Side-chain replacements in a minibinder against an IS30 family transposase

A phenylalanine on a strand is the one aromatic residue at this site on a bacterial IS30 family transposase. The rest of the site is mostly lysines, arginines and aliphatic side chains, and the binder facing it is a three-helix minibinder of 74 residues. All the structures and binding outcomes here are computed predictions, and none comes from an experiment.

Target sequence: MSQIHCIRKRKPGQHLKLADRKTLEYLYNQNLKRSKKEKLTQKELAKQLGWSEATLSRELRRGLVKQKSSDLTTYETYSSYVAQSNIQQNWERKGLELKIGNDHKLCSEIERLLLGEEMPSINRLRYSPEAIVMHFEKNGWPTATRICARTIYNYVEQEVFLNVTRKDLPRKGARKKRRYRRIEKRLSPPDKKRIEHRPEASELRKERGHWEMDCIESIKSDYTCLLTLVDRYSRECLIFKLRRQSQESVLRKINGLERKMGRKSFREKFKSITVDNGSEFLDWKNMEQSVLSKGKRTEIYYARAYSSWERGSNENLNGFIRYFIPKGTKLKSISAIEIKQLEEFINKYPRKILGGCSAENFHQAAA

Starting binder: MSERELYEEEKRELRRLARRAKRRVRERARREGGSPEALAWYEQAMWGIDQLVKIFETGHMDLEEVEEVFEKLL

Predicted structure:
Amino acid sequence: MSQIHCIRKRKPGQHLKLADRKTLEYLYNQNLKRSKKEKLTQKELAKQLGWSEATLSRELRRGLVKQKSSDLTTYETYSSYVAQSNIQQNWERKGLELKIGNDHKLCSEIERLLLGEEMPSINRLRYSPEAIVMHFEKNGWPTATRICARTIYNYVEQEVFLNVTRKDLPRKGARKKRRYRRIEKRLSPPDKKRIEHRPEASELRKERGHWEMDCIESIKSDYTCLLTLVDRYSRECLIFKLRRQSQESVLRKINGLERKMGRKSFREKFKSITVDNGSEFLDWKNMEQSVLSKGKRTEIYYARAYSSWERGSNENLNGFIRYFIPKGTKLKSISAIEIKQLEEFINKYPRKILGGCSAENFHQAAA
Amino acid sequence: MSERELYEEEKRELRRLARRAKRRVRERARREGGSPEALAWYEQAMWGIDQLVKIFETGHMDLEEVEEVFEKLL
Repeated sequence: MSQIHCIRKRKPGQHLKLADRKTLEYLYNQNLKRSKKEKLTQKELAKQLGWSEATLSRELRRGLVKQKSSDLTTYETYSSYVAQSNIQQNWERKGLELKIGNDHKLCSEIERLLLGEEMPSINRLRYSPEAIVMHFEKNGWPTATRICARTIYNYVEQEVFLNVTRKDLPRKGARKKRRYRRIEKRLSPPDKKRIEHRPEASELRKERGHWEMDCIESIKSDYTCLLTLVDRYSRECLIFKLRRQSQESVLRKINGLERKMGRKSFREKFKSITVDNGSEFLDWKNMEQSVLSKGKRTEIYYARAYSSWERGSNENLNGFIRYFIPKGTKLKSISAIEIKQLEEFINKYPRKILGGCSAENFHQAAA
Repeated sequence: MSERELYEEEKRELRRLARRAKRRVRERARREGGSPEALAWYEQAMWGIDQLVKIFETGHMDLEEVEEVFEKLL
């Protein structure tokens, strides 16, 4: 692609915003990499930005940072973070020094995770400030600088980061969770697989292989649903798009998974599955029966009516999914590729309940 | 025919479809030359075909769903 397709033009006389500085950062630093014949002059850069030459010159003085090449010559890159910090002298009013200082690498990494990657049909795959800190603690910080999640929230409020606003952060109470207070009204006929018979290891969350399964419904005009499974021990999740919320669709998905894994691997991964009394889950016999051999591939258990706490792992996962796929979204419009990408993101996301580990990396210490 | 044999047959059909889709992507890219837009489309289409094979293998799509996507891609 060409270097800029979507540059927002600035109106004359307006003060530069952080977004303008990030645009300059991209263009100026990319221009440094151009060949001599292709290199833009400052006049040409200003024209491309929609700024006066004087505005560009003043802004470069605010944000240029000296660098050294391997041959010990110096050159200058533009840092939007440095420029923003230099302008905000009125921060004296707050009496605070920025703990992040001149650490533009850390600031850029935090901003990248706060913004998240753009998705075609769902919300951006964003980290919360808490998740960012846990991520750095487990995987290594980008620099020697250390800040806490509260500081990241404060920096968003103070507009230290480009393109990140308060609306891009998780908001406490902004999305009330009233769902799942009530499970199915009564148990349907599989009276032999009630939850009280679930293995002790599943109940105590002692080992992998004991899952909770549920469906997330689409809007009324769309039969599509998301089949969700969560491991009670590791919180590993699986998310599948089904064409409809039906016994046939659920069974077809489970059968397909067994065919791909083989019966032995399937049984090791899915030692038990707990469901509610939804009509799509009533065919427990066929869900348990292997399609590759005689015998069972898993054990199905049913939560009691009005006992939503018995499947709390699904409640937490479904709530987390709704952060990326808000209520009212037409699920048919979301590709299975996006669903897989969301699944992978959630499984790599640092979880407070796992002590900062992701589900993918979770390992409970013996003892 | 066993369910395992049916799955193996589905994998073979998927690979045939993927090869056919890649051939059509290459033919279209050849006609449209080397503009930055054409190259980006080529790379994304080839990546998308590989992702669809993976998505089938992870169980996130069945063969019919993958066939529908390939028809829309082409």

At the start, the binder's first helix sets E3 and Y7 against target R259, and its second helix rests I55 on target I337 and K340. The following loop, G59 through D62, reaches target F240 and K253, while glutamates on the third helix pair with target R243 and R252. Each candidate is made from the best design so far, the incumbent, and compared with it.

The first candidate is E57Y, in the second helix, where the glutamate only grazes target K260. With E57Y, the binder is predicted to bind the target more tightly, and the replacement is carried forward. The tyrosine also only grazes K260, so its contacts don't explain the gain, although the binder does shift on the target.

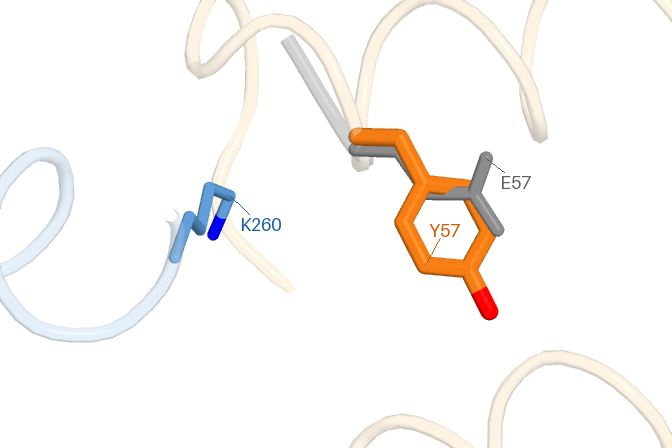
E57Y beside target K260, with the old side chain in gray, the new one in orange and the target's residues in blue. Throughout, dashed lines are the polar contacts of just the one model drawn; the description keeps to bonds found in a majority of the models.

Next is G48I, at a second-helix glycine with no lasting target contact. Think of G48I as a neutral edit for predicted binding, so the incumbent stays. The isoleucine brushes target I337 and binder I55 picks up target A336, while binder E3 loses target V291. These small changes may cancel out.

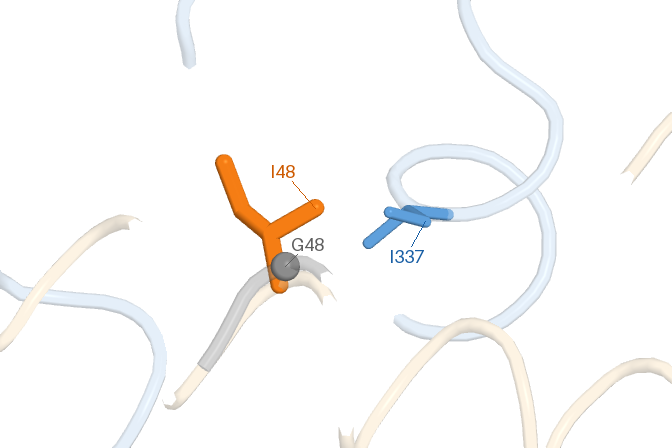
G48I with target I337.

H60V changes a loop histidine that lies against target F240 and K340 and hydrogen bonds to E343 and the backbone of I239. Once H60V is made, the binder is expected to grip far more loosely than the incumbent does. No reliable bound structure emerges. Valine's side chain has no ring and cannot form hydrogen bonds, which probably accounts for the loss.

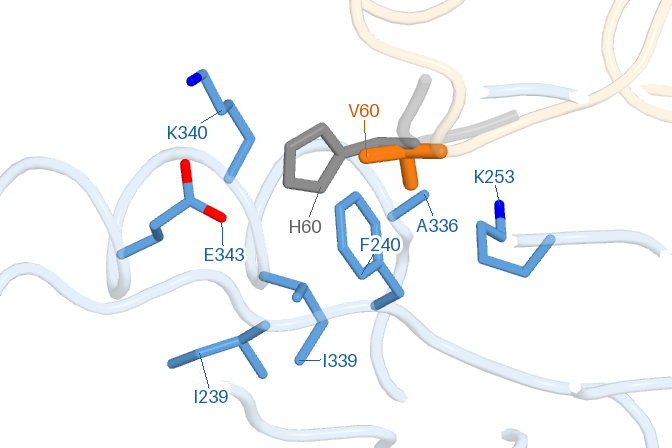
H60V laid onto the earlier pose, with target I239, F240, K340 and E343.

G59R/H60R replaces that histidine together with the preceding glycine, whose backbone hydrogen bonds to target K253. With both arginines in place, the binder is predicted to fall far short of the incumbent, and its position on the target is uncertain. Two long cations seem a poor match for a lysine-rich surface, though the damage can't be divided between them.

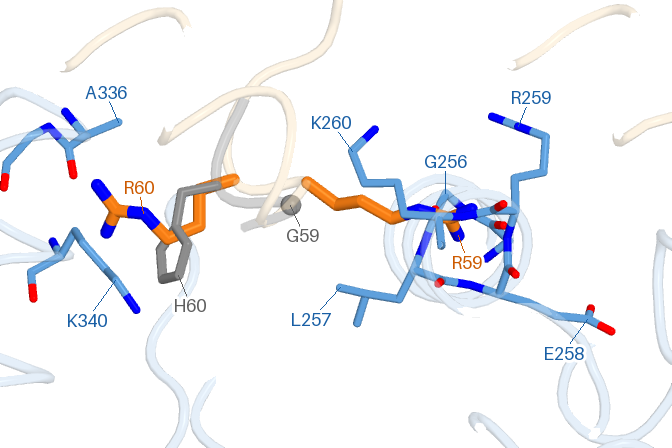
G59R/H60R laid onto the earlier pose, with target G256, L257, K260 and K340.

Y7E is in the first helix, where the tyrosine leans on target R259 and K260. With Y7E installed, the design is computed to be a far inferior binder, with no dependable placement. A glutamate might look attractive beside two basic residues, but the broad ring probably supplies packing along their long side chains that charge cannot replace.

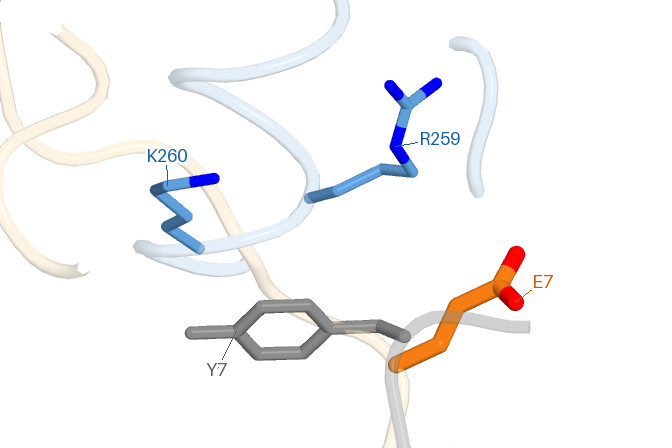
Y7E laid onto the earlier pose, with target R259 and K260.

G59S alters only the loop glycine that bonds through its backbone to target K253. The G59S form is predicted to grip much less tightly, and it yields no trustworthy complex. Perhaps a side chain here costs the loop some conformational freedom, and a short, neutral serine offers too little in return.

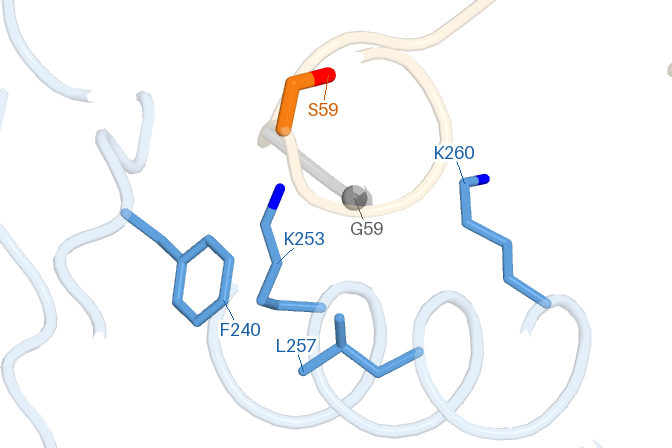
G59S laid onto the earlier pose, with target F240, K253, L257 and K260.

E64L sits in the third helix, at a glutamate that only skims target R243 in the incumbent. With E64L, the binder is modelled as binding far less tightly, and no clear docking results. So light a contact doesn't explain so large a drop. Negative charge near the target's arginines may matter, or an exposed leucine may disturb the binder itself.

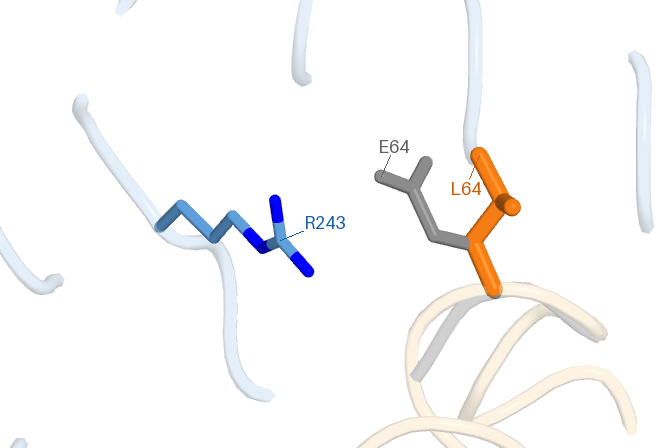
E64L laid onto the earlier pose, with target R243.

M61Q changes the loop methionine resting on target A336. Think of M61Q as making little difference to predicted binding, which leaves the methionine in the incumbent. Glutamine rests on A336 too, and binder I55 gains contact with the same alanine. A polar side chain of similar length can apparently do this job.

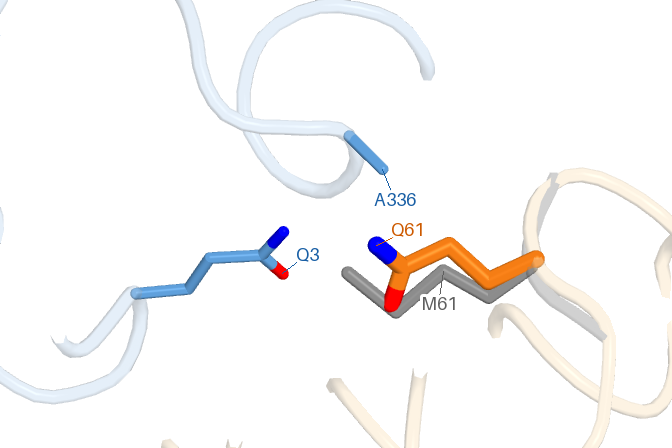
M61Q with target Q3 and A336, the old binder laid onto the new pose.

H60W puts a larger ring in place of the histidine that meets target I239, F240, K340 and E343. Once H60W is made, the predicted grip is far looser than the incumbent's, and the complex can't be modelled with confidence. Since the smaller valine also fares badly, the likely requirement is histidine's particular shape and pair of ring nitrogens.

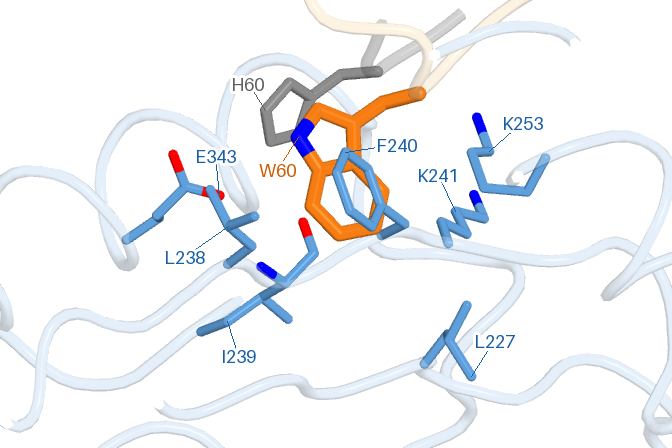
H60W laid onto the earlier pose, with target I239, F240, K253 and E343.

F56E is in the second helix, where the phenylalanine has only glancing contact with target K260. With F56E in place, the binder roughly matches the incumbent in predicted binding, and the replacement is not kept. The glutamate forms a salt bridge and a backbone hydrogen bond with K260, the binder shifts, and its I55 reaches target A336. The new pairing may only repay the cost of drawing two charges out of water.

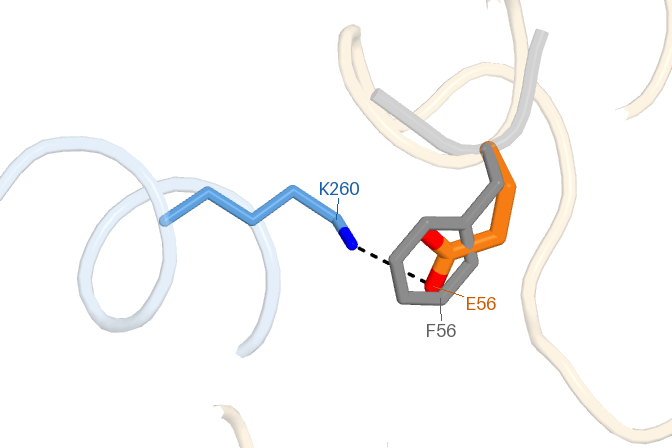
F56E with target K260, the old binder laid onto the new pose.

I55L reshapes the second-helix side chain that sits on target I337 and K340. With I55L installed, the design is predicted to be a superior binder and becomes the incumbent. Leucine keeps both contacts and adds target A336. Binder W47 also settles against target I337, while binder E3 loses target V291. Moving the branch one carbon outward plausibly lets the two helices fit together better.

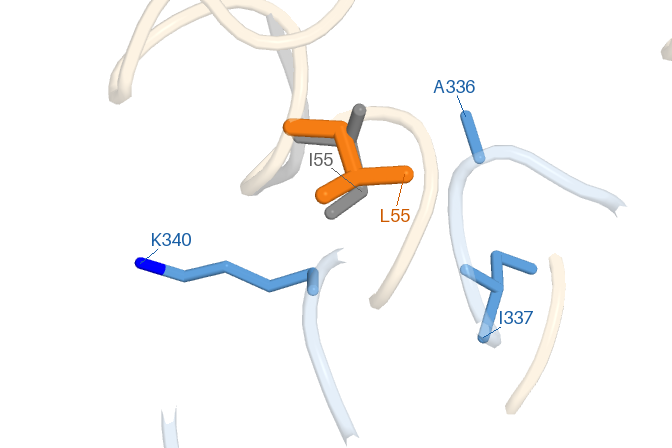
I55L with target A336, I337 and K340.

T58D/H60M changes a second-helix threonine that lightly touches target F240, L257 and K340, along with the histidine bonded to target I239 and E343. The T58D/H60M form is expected to grip far less tightly, and no convincing bound arrangement is found. Methionine cannot reproduce the histidine's hydrogen bonds, which is one likely cause, but the aspartate may contribute as well.

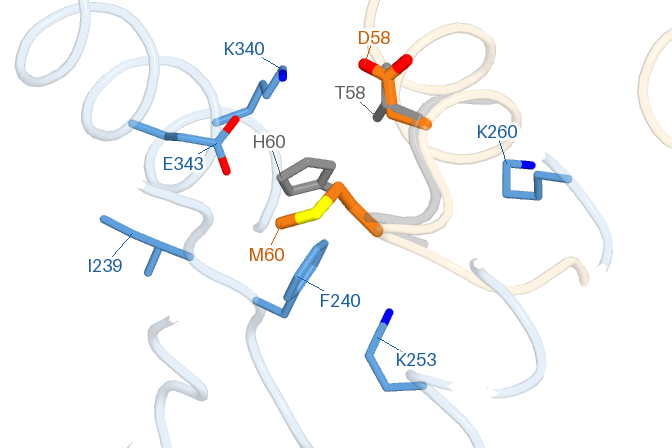
T58D/H60M laid onto the earlier pose, with target I239, F240, K260, K340 and E343.

L52S/G59E replaces a second-helix leucine lying on target I337 and the loop glycine bonded to target K253. With L52S/G59E, the binder is predicted to bind more tightly, and both replacements are carried forward. S52 has no steady contact. E59 keeps the backbone bond, stretches along target K253, G256, L257 and K260, and forms salt bridges with both lysines.

Elsewhere, binder E3 regains target V291 and binder M61 reaches target I337. Binder D62 switches from target R252 to R243, while binder E64 and E68 lose their bridges to R252 and R243, respectively. Glutamate has the reach and charge that serine lacks at position 59, which could explain the gain, but neither replacement is tested alone.

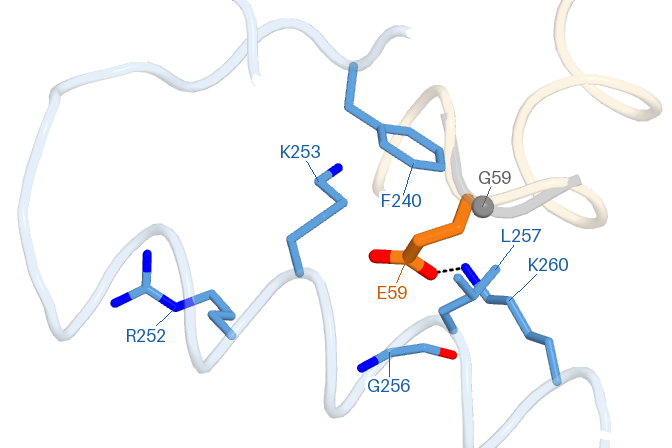
G59E with target K253, G256, L257 and K260.

G48I now comes up in this background, where the glycine again has no lasting contact. Think of G48I here as an upgrade to predicted binding, and it joins the incumbent. The isoleucine still only brushes target I337, and binder E10 loses a salt bridge to target R259, so the contacts offer little explanation. Replacing glycine may steady the helix, but the earlier neutral result suggests that any benefit depends on the surrounding sequence.

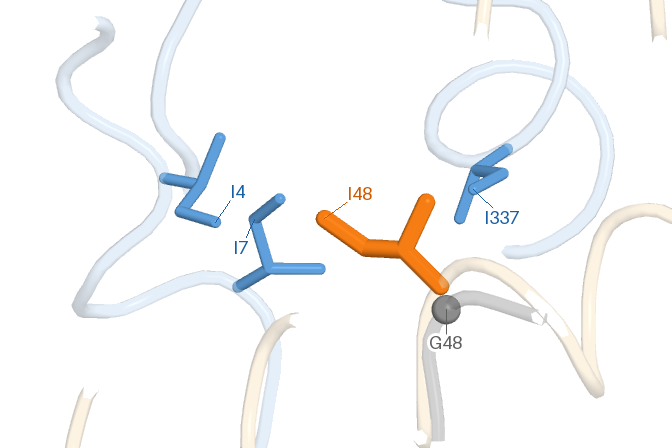
G48I with target I4, I7 and I337.

T58D/E59Q moves a negative charge one position back. The threonine lightly touches target F240, L257 and K340, and the glutamate bridges target K253 and K260. Once T58D/E59Q is made, the binder is expected to grip far more loosely than the incumbent does.

Q59 keeps the backbone bond and most of the packing but loses both salt bridges, and binder F56 loses its packing and backbone bond with target K260. New bridges from D58 to target K260 and K340, and from binder E10 to target R259, don't compensate. The placement of the charge seems to matter, though the cost could come from neutralizing position 59, from putting aspartate near nonpolar residues, or both.

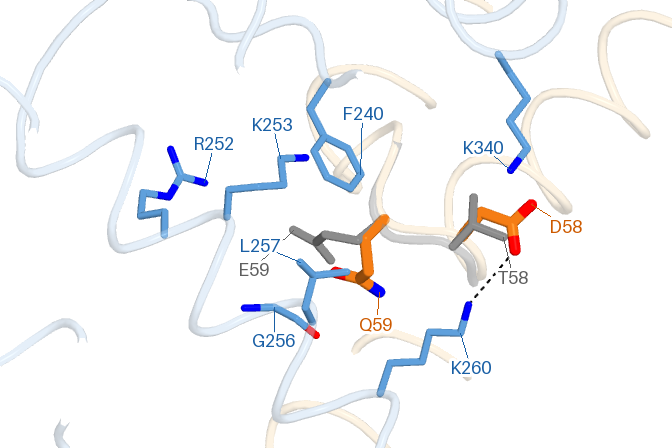
T58D/E59Q with target F240, K253, L257, K260 and K340.

H60W is also tried on the present incumbent, whose histidine retains its contacts with target I239, F240, K340 and E343. With H60W in place, the binder is predicted to underperform the incumbent by a wide margin, again without a reliable structure. The changes nearby apparently do nothing to accommodate tryptophan.

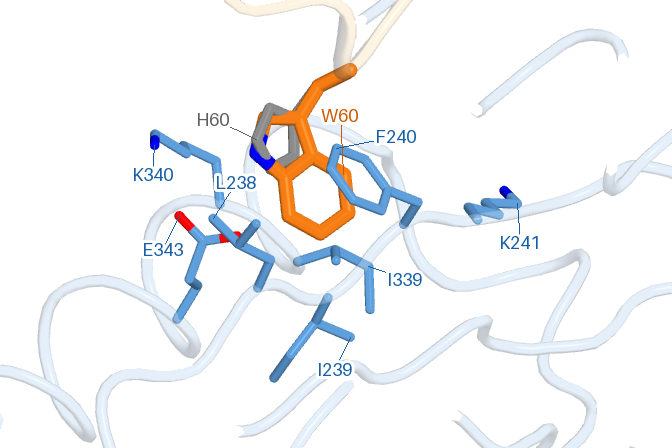
H60W laid onto the earlier pose, with target I239, F240, K340 and E343.

The best design overall is G48I/L52S/I55L/E57Y/G59E. It is predicted to bind far better than the start, and its interface is modelled with confidence.

Final binder: MSERELYEEEKRELRRLARRAKRRVRERARREGGSPEALAWYEQAMWIIDQSVKLFYTEHMDLEEVEEVFEKLL

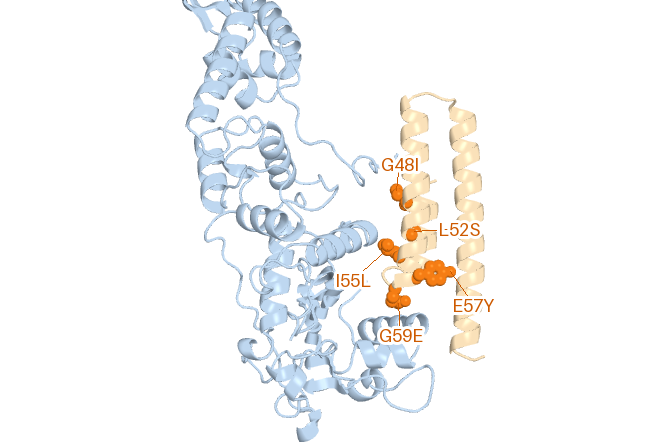
The whole final complex, with the target in pale blue, the binder in pale orange and the side chains that differ from the start as orange spheres.

For this target, the predictions favor a loop with histidine at 60, lying against target F240 and K340 and hydrogen bonding to I239 and E343. Beside it they favor glutamate at 59, spanning target K253 and K260, in a design that also has serine at 52. The second helix does best with leucine at 55 over target A336, I337 and K340, supported by binder W47 and Q51 on I337. Tyrosine is preferred to glutamate at both 7 and 57, isoleucine at 48 helps in the later background, and acidic residues at 62 and 64 pair with target R243. Position 56 tolerates glutamate and position 61 glutamine.

The predictions argue against replacing H60, putting serine at 59, trading Y7 for glutamate or E64 for leucine, and moving the negative charge from 59 to 58. Basic as this site is, an added acid seems to pay only where it also fits the surface and preserves the packing around it.